# Designing a nanobody against a RelE-family toxin

A methionine sits at the end of a short helix on our target, a RelE-family toxin from Lactobacillales, and offers a greasy handhold on a largely polar surface. Around it lie a tryptophan, a strand bearing arginine and lysine, and a helix with acidic side chains. The binder is a nanobody. Every structure and binding effect described here comes from computation, and none has been measured.

Target sequence: MEKPEFETYKRPNGHDEFDEWLQQLPIKDRAKLLQVITDTQDQGLLVAQRMTWVKKIASAKNVYELRSKVSSNIQRALYFHVKGPNVAVKFN

Starting nanobody: QVQLVESGGGLVQAGGSLRLSCAASGFSFRFTPMAWYRQAPGKEREWVAAIDLDGDETKYADSVKGRFTISRDNAKNTVYLQMNSLKPEDTAVYYCYVRRSRDYWGQGTQVTVSA

Here is the predicted structure of the unmutated complex.
Amino acid sequence: MEKPEFETYKRPNGHDEFDEWLQQLPIKDRAKLLQVITDTQDQGLLVAQRMTWVKKIASAKNVYELRSKVSSNIQRALYFHVKGPNVAVKFN
Amino acid sequence: QVQLVESGGGLVQAGGSLRLSCAASGFSFRFTPMAWYRQAPGKEREWVAAIDLDGDETKYADSVKGRFTISRDNAKNTVYLQMNSLKPEDTAVYYCYVRRSRDYWGQGTQVTVSA
Repeated sequence: MEKPEFETYKRPNGHDEFDEWLQQLPIKDRAKLLQVITDTQDQGLLVAQRMTWVKKIASAKNVYELRSKVSSNIQRALYFHVKGPNVAVKFN
Repeated sequence: QVQLVESGGGLVQAGGSLRLSCAASGFSFRFTPMAWYRQAPGKEREWVAAIDLDGDETKYADSVKGRFTISRDNAKNTVYLQMNSLKPEDTAVYYCYVRRSRDYWGQGTQVTVSA
């Protein structure tokens, strides 16, 4: 599995819902989430799955769940799909 | 500063059991997946097992499935590797591992399994 690059989805008006949500997180929670994303990009999806940083979703084509617990107040799972050498992160 | 200190290695007869511990400090252990690797003489370090932050999901190398169990105690900042039905080919230095922007390794604990 090649190393992924994470991208966010932007609305036609330039809005990036993921980035906006990310900026609203407490600094520590944001740092933890970005660290998991960076490590997944650097090490690749095979390693990330082995290390339980991500989970491949068996019921969906090329979809993975980003496994991060940033605080007890976060009730949102983050899913992304692999698209060639690029990936996108979306809210559920 | 990330520190990982392994313990619990030793000499054991084939078929025996051993429990390794890794005491972790210097990072948010509670929110971080952990792993064990091992390295036999003259071989590359190989992944053995990994555990997610809550302990709900575990992964194992095929060579150890059914014999080894990884677990964690988040109150003690400690990850464990229970090794049962040990074989001479399990002889290696066992390393605790975490990735936090870079790789961090413990100093390792020797496990020797005699025939």

Numbering runs sequentially along each chain, without an antibody scheme. At the start, the binder's Ala35, Ala50 and Tyr97 surround that methionine, the target's Met51. The CDR1 and CDR2 loops reach the target's Lys69, while CDR3 meets its Asp39. Each candidate adds mutations to the running best, and mutated residues always belong to the binder.

Candidate 1 makes Ser28→Arg and Phe31→Tyr in CDR1, with Asp52→Gln and Asp54→Ile in CDR2. Ser28 grazes the target's Lys32, Phe31 rests against its Lys69, and the aspartates form salt bridges with its Arg67 and Lys69, respectively. With these mutations, binding is predicted to weaken. No reliable pose emerges, perhaps because a basic patch loses its acidic partners.

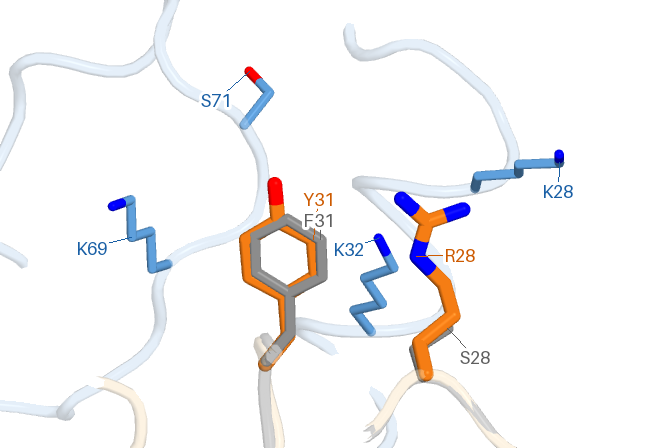
Phe31→Tyr and Ser28→Arg on the earlier pose, with old side chains gray, new ones orange, and target residues including Lys32 and Lys69 blue. Dashes in these pictures mark polar contacts in a single prediction; the discussion ignores those that don't recur across predictions.

Candidate 2 combines Phe31→Val, Ala50→Ile, Ile51→Pro and Asp52→Glu. The old residues touch the target's Lys69, Met51, Thr52 (lightly) and Arg67, in that order. The variant's modelled grip is looser than before, and its position is uncertain. Valine offers less surface than phenylalanine, and proline may distort the strand leading into CDR2.

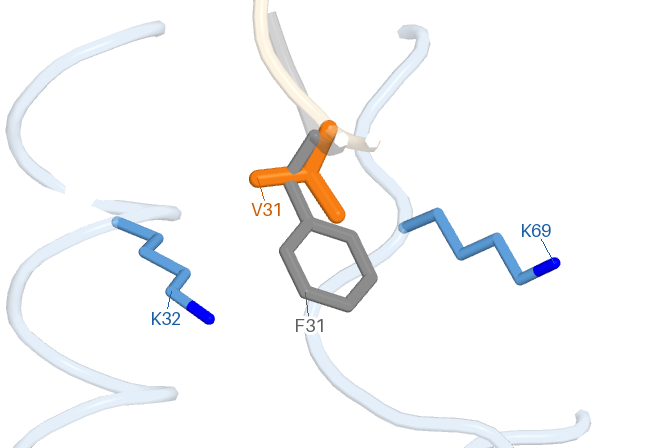
Phe31→Val on the earlier pose, near the target's Lys32 and Lys69.

Candidate 3 tries Asp54→Tyr and Arg99→Val. Asp54 pairs with the target's Lys69, while Arg99 in CDR3 bridges to its Asp39 and Asp42 and lies against Gln43 and Trp53. The computed result is a loss relative to the running best. The nanobody finds no dependable placement, plausibly because charge pairs vanish on both sides of the site.

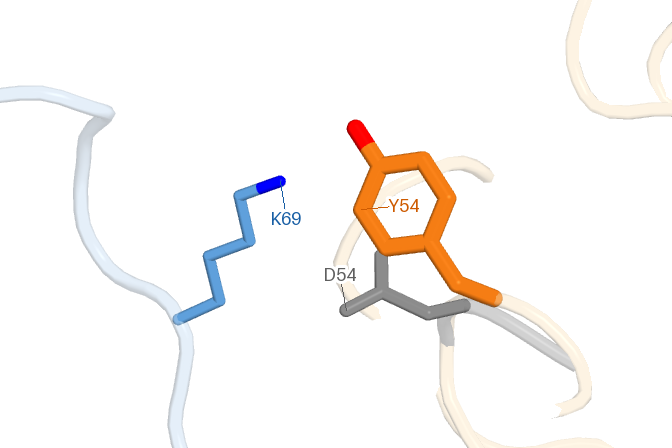
Asp54→Tyr on the earlier pose, beside the target's Lys69.

Candidate 4 brings Pro33→Val, Ile51→His and Leu53→Ala. Pro33 sits against the target's Trp53, Ile51 brushes its Thr52, and Leu53 leans on its Lys69. If these go in, binding is expected to weaken. The pose is unresolved, though a polar histidine may fit poorly at position 51, which usually faces a nanobody's core.

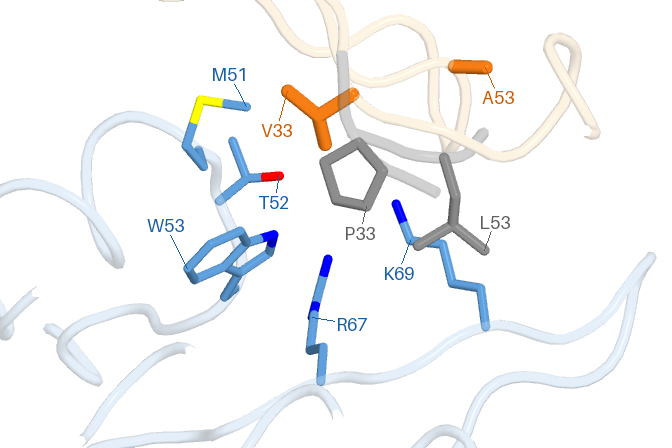
Pro33→Val and Leu53→Ala near the target's Trp53 and Lys69.

Candidate 5 makes Pro33→Ala and Leu53→Pro, again changing the residues that meet the target's Trp53 and Lys69. The predicted grip is tighter than before, and this becomes the running best. Ala33 lightly touches the target's Met51, Thr52 and Trp53, while Pro53 has no consistent partner. These contacts don't explain the gain, which may come from loop shape.

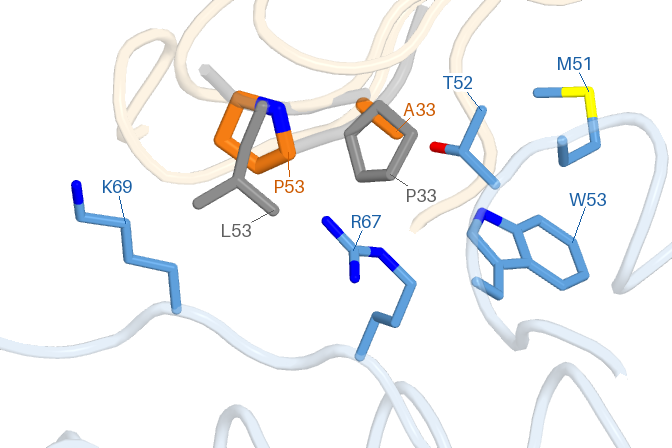
Pro33→Ala and Leu53→Pro near the target's Met51, Trp53 and Lys69.

Candidate 6 has Ala50→Ser, Asp54→Phe and Arg99→Ile. Ala50 touches the target's Met51, Asp54 pairs with its Lys69, and Arg99 pairs with its Asp39 and Asp42. Computed binding shows a large loss, with no trustworthy pose. As in candidate 3, hydrophobic groups replace charged ones, which probably suits these charged partners badly.

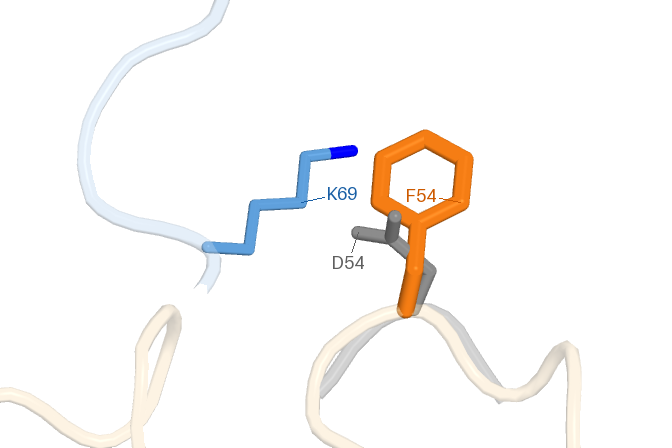
Asp54→Phe on the earlier pose, beside the target's Lys69.

Candidate 7 introduces Phe31→Ala, Ile51→Val, Lys59→His and Arg99→Pro. Phe31 now covers the target's Lys69 and Val70, with a backbone hydrogen bond to its Lys32. Ile51 skims the target's Thr52, Lys59 lies along its Arg50, and Arg99 holds its Asp39 and Asp42. Binding is predicted to weaken sharply, and the placement is unreliable. Removing large contacting side chains from both CDR1 and CDR3 is a likely cause.

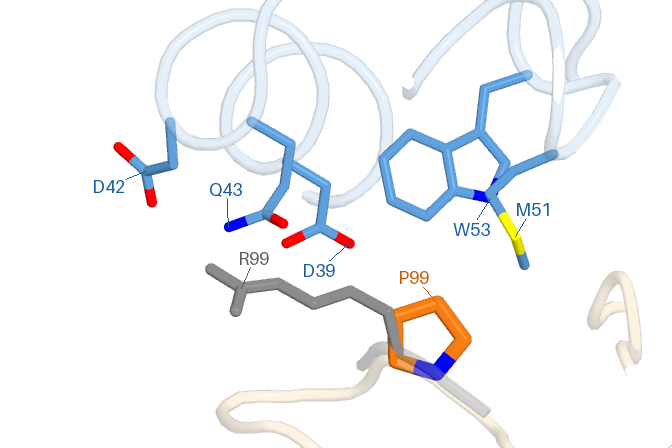
Arg99→Pro on the earlier pose, near the target's Asp39, Asp42 and Trp53.

Candidate 8 makes Arg30→Asp, Ile51→Leu and Ser101→Gly. Arg30 has no lasting contact, Ile51 grazes the target's Thr52, and Ser101 hydrogen-bonds to its Asp39 through the backbone. The modelled grip is tighter than before, so all three carry forward. Asp30 gains a backbone hydrogen bond to the target's Lys69, while Leu51 and Gly101 keep their predecessors' contacts. An acid may suit this lysine-rich area better than arginine, but no mutation is tested alone.

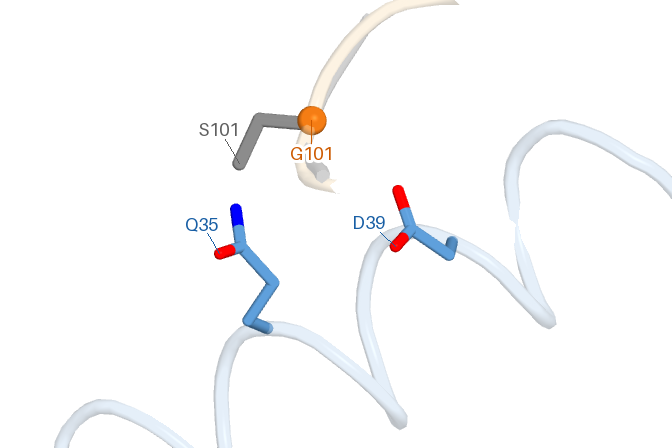
Ser101→Gly near the target's Gln35 and Asp39.

Candidate 9 combines Phe31→His, Ala33→Leu, Ala35→Leu and Lys59→Glu. Phe31 spans the target's Lys69, Val70 and Ser71, both alanines touch its Met51, and Lys59 meets its Arg50. The predicted result is a heavy loss against the running best. No clear pose forms, perhaps because the leucines fill the space the methionine needs.

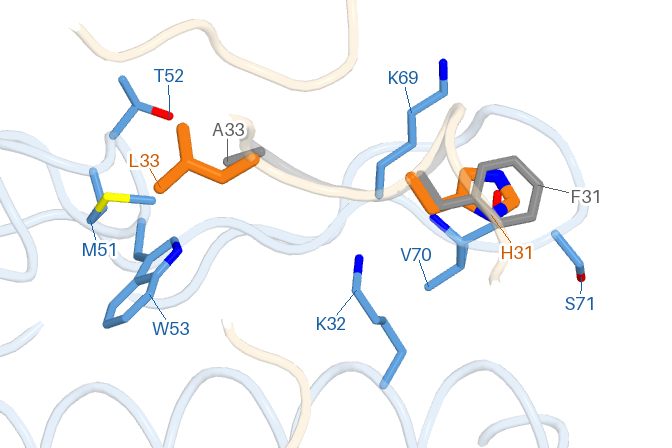
Phe31→His and Ala33→Leu on the earlier pose, near the target's Met51 and Lys69.

Candidate 10 tries Ala50→Gly, Leu51→Val and Tyr97→Leu. Ala50 and CDR3's Tyr97 flank the target's Met51, and Leu51 brushes its Thr52. With these changes, binding is expected to fall steeply. The docking is uncertain, and smaller side chains may leave the methionine poorly enclosed.

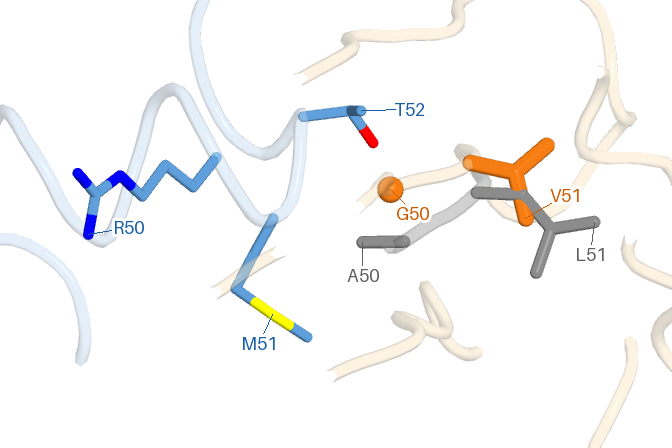
Ala50→Gly and Leu51→Val near the target's Arg50, Met51 and Thr52.

Candidate 11 has Ala50→Trp, Tyr97→Val and Arg100→Leu. The first two positions contact the target's Met51, while Arg100 just reaches its Gln35 and Asp39. The computed grip is far looser than before, with no settled pose. Tryptophan probably crowds one side of the methionine's pocket while valine opens the other.

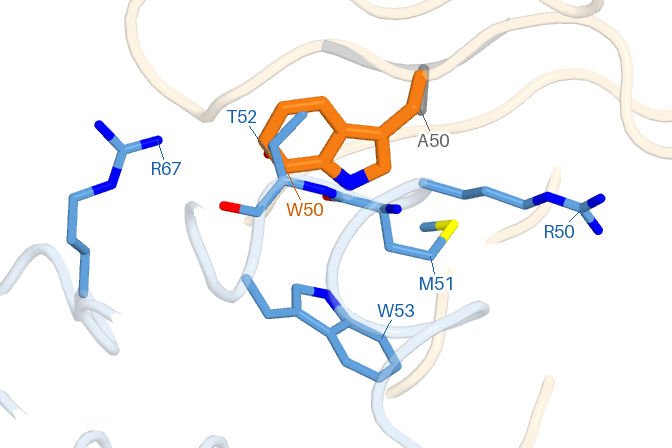
Ala50→Trp on the earlier pose, near the target's Arg50, Met51 and Trp53.

Candidate 12 pairs Tyr97→Lys with Gly101→Ser. Tyr97 rests against the target's Met51, and Gly101's backbone bonds to its Asp39. Predicted binding shows a large loss, and the pose is unreliable. Earlier designs held that backbone bond with serine, so suspicion falls on lysine, which trades an aromatic ring for a charge beside the methionine.

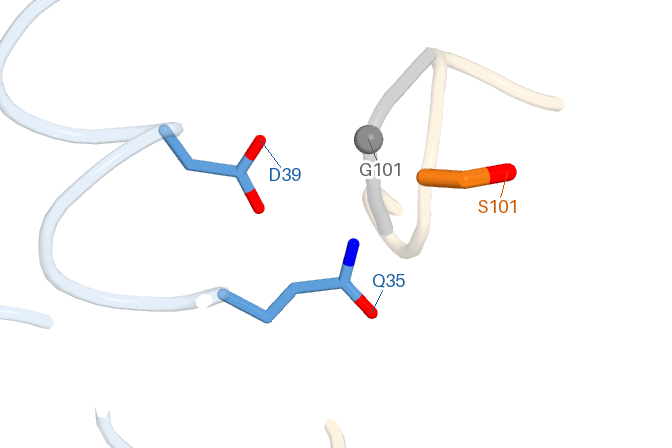
Gly101→Ser on the earlier pose, near the target's Gln35 and Asp39.

Candidate 13 makes Ala33→Asp and Glu57→Ser. Ala33 lightly touches the target's Met51, Thr52 and Trp53, while Glu57 in CDR2 lies against its Thr52 and pairs with its Arg67. Binding is predicted to weaken greatly. Asp33 gains a salt bridge to the target's Lys32 and a hydrogen bond to its Trp53, and the binder's Asp52 pairs with the target's Arg67 and Lys69. But Ser57 only skims Glu57's partners, and the binder's Asp30 and Phe31 lose the target's Lys69. The new charge pairs seem to come at the cost of a better fit.

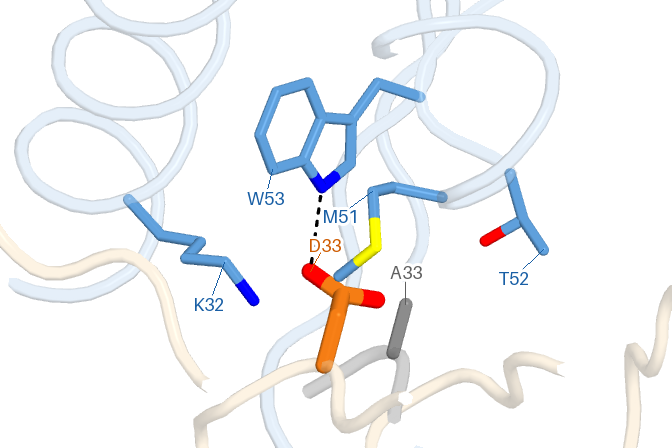
Ala33→Asp near the target's Lys32, Met51 and Trp53.

Candidate 14 brings Leu51→Phe, Lys59→Leu and Gly101→Asp. Leu51 grazes the target's Thr52, Lys59 lies along its Arg50, and Gly101 bonds to its Asp39. The modelled grip is much looser than before, with no dependable placement. The new aspartate may repel the target's Asp39, though the other mutations could contribute.

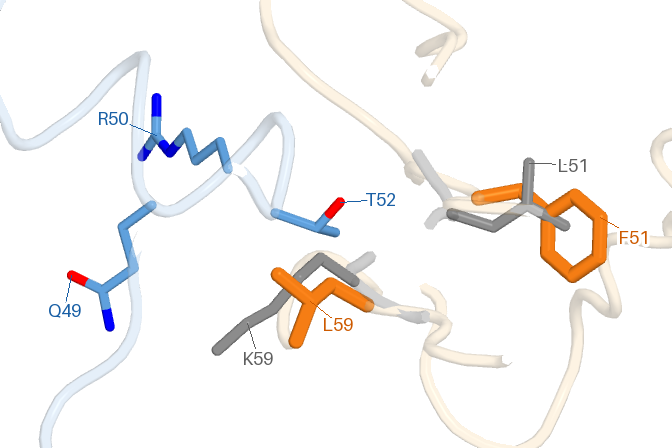
Lys59→Leu and Leu51→Phe near the target's Gln49, Arg50 and Thr52.

Candidate 15 tries Asp52→Asn and Arg99→Asn. Asp52 now only brushes the target's Thr52, while Arg99 still engages its Asp39, Asp42, Gln43 and Trp53. The computed result is a loss relative to the running best. Asn52 grazes the target's Met51, Asn99 keeps only its Gln43, and the binder's Asp30, Phe31 and Pro53 all lose hold of its Lys69. Asparagine may be too short to anchor CDR3, letting the nanobody shift.

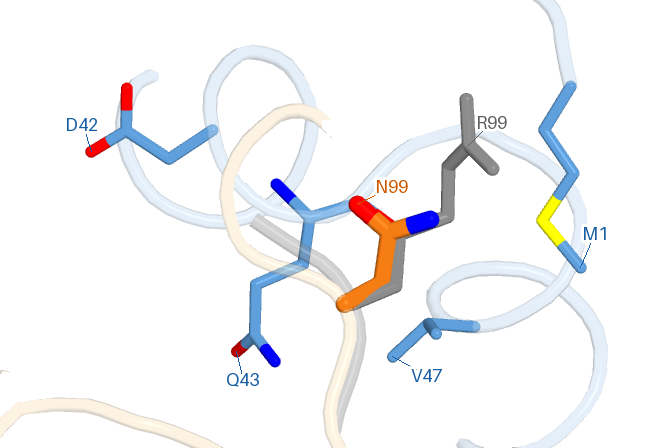
Arg99→Asn with the old binder laid onto the new pose, near the target's Asp42, Gln43 and Val47.

Candidate 16 combines Phe31→Tyr, Thr32→Asn, Asp52→Asn and Arg99→His. Phe31 covers the target's Lys69 through Ser71, Thr32 has no steady partner, Asp52 skims the target's Thr52, and Arg99 bridges to its Asp39 and Asp42. With these mutations, binding is predicted to improve, making a new running best. Tyr31 keeps the ring contacts and hydrogen-bonds to the backbone of the target's Ser71, though the backbone bond to its Lys32 goes. Asn32 grazes that lysine, and Asn52 settles against the target's Thr52. His99 gives up the salt bridges but hydrogen-bonds to the target's Asp39 and still meets its Gln43 and Trp53. The binder's Ala33 closes on the target's Met51, while Lys59 leaves its Arg50. Credit can't be divided, but the shared Asn52 suggests that Asn99 was candidate 15's problem.

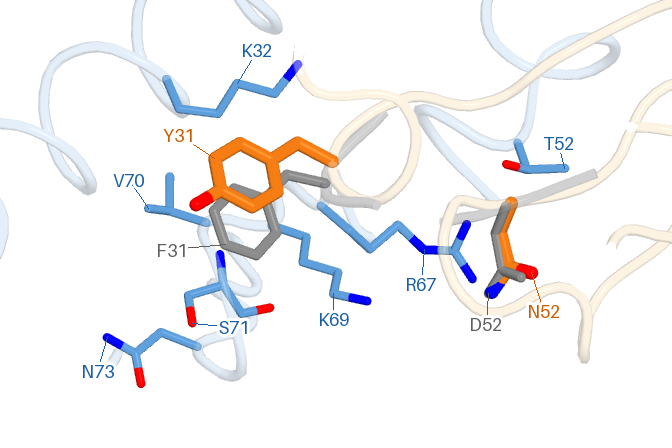
Phe31→Tyr and Asp52→Asn near the target's Thr52, Lys69 and Ser71.

Candidate 17 makes Glu57→Trp and His99→Asn. Glu57 pairs with the target's Arg67, and His99 contacts its Asp39, Gln43 and Trp53. The predicted grip is far looser than before, and the pose is uncertain. Tryptophan can't keep the salt bridge, and asparagine may again lack the reach.

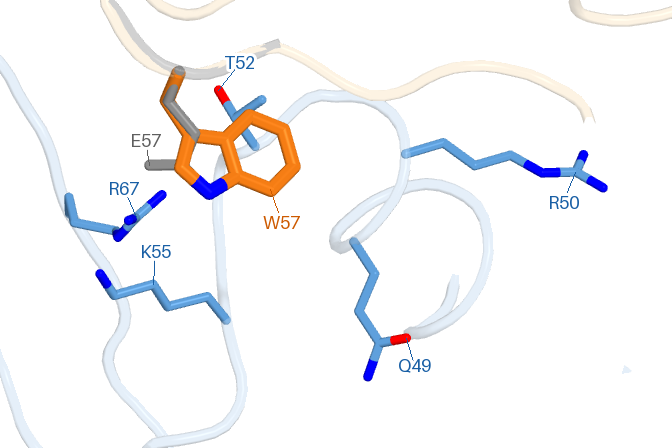
Glu57→Trp on the earlier pose, near the target's Thr52, Lys55 and Arg67.

Candidate 18 has Ala50→Tyr and Leu51→Met. Ala50 touches the target's Met51, and Leu51 brushes its Thr52. Modelled binding shows a large loss, with no convincing placement. Leucine to methionine is a mild change, so crowding by the tyrosine ring seems the likelier cause.

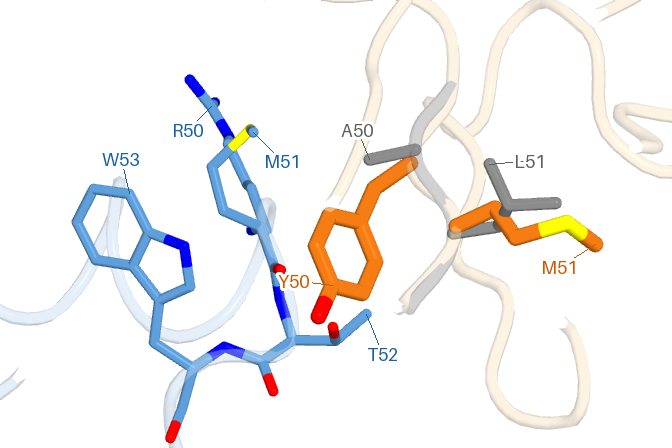
Ala50→Tyr and Leu51→Met on the earlier pose, near the target's Met51 and Thr52.

Candidate 19 introduces Asn52→Tyr, Tyr97→Met and Asp103→Ser. Asn52 sits against the target's Thr52, Tyr97 against its Met51, and Asp103 just reaches its Gln43. Binding is expected to weaken sharply, and no reliable pose appears. Tyrosine may be too bulky at 52, and a flexible methionine may replace the ring at 97 poorly.

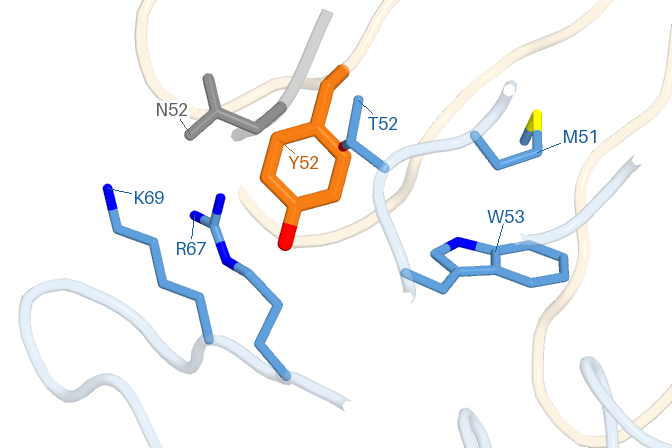
Asn52→Tyr near the target's Thr52, Arg67 and Lys69.

The overall best is candidate 16, which also carries the mutations of candidates 5 and 8. It is predicted to bind far better than the start, with a confidently modelled interface.

Final nanobody: QVQLVESGGGLVQAGGSLRLSCAASGFSFDYNAMAWYRQAPGKEREWVAALNPDGDETKYADSVKGRFTISRDNAKNTVYLQMNSLKPEDTAVYYCYVHRGRDYWGQGTQVTVSA

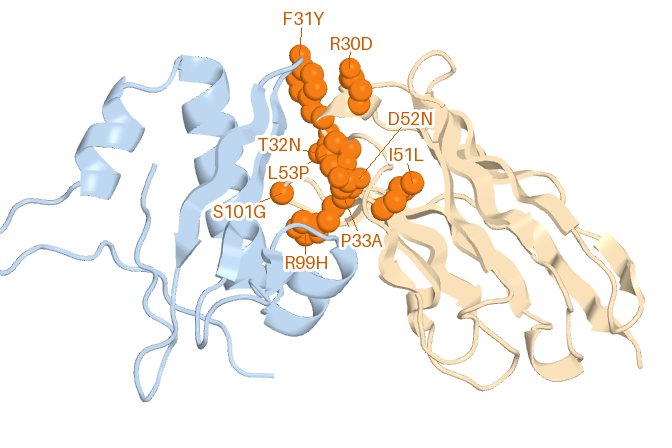
The final complex, with the target pale blue, the binder pale orange, and side chains that differ from the start as orange spheres.

So what does this target want? Mutations always came in groups, so preferences at single positions are inferences. Around the target's Met51, the predictions favor a pocket of small alanines at binder positions 33, 35 and 50, walled by aromatic Tyr97, with framework Trp47 against the target's Arg50. Every candidate that replaces Ala50 or Tyr97 fares worse.

At the target's basic strand, they favor acids at binder positions 54 and 57, pairing with its Lys69 and Arg67. Tyrosine at 31 lies across the target's Lys69 through Ser71, with Pro53 and the backbone of Asp30 also meeting that lysine, and compact Asn52 fits against the target's Thr52. At the acidic helix, they favor histidine or arginine at binder position 99, able to reach both the target's Asp39 and Trp53, plus a backbone hydrogen bond from a small, uncharged residue at 101.

The predictions argue against bulk or charge in the methionine's pocket, hydrophobic replacements for the acids at 54 and 57, and short or aliphatic side chains at 99.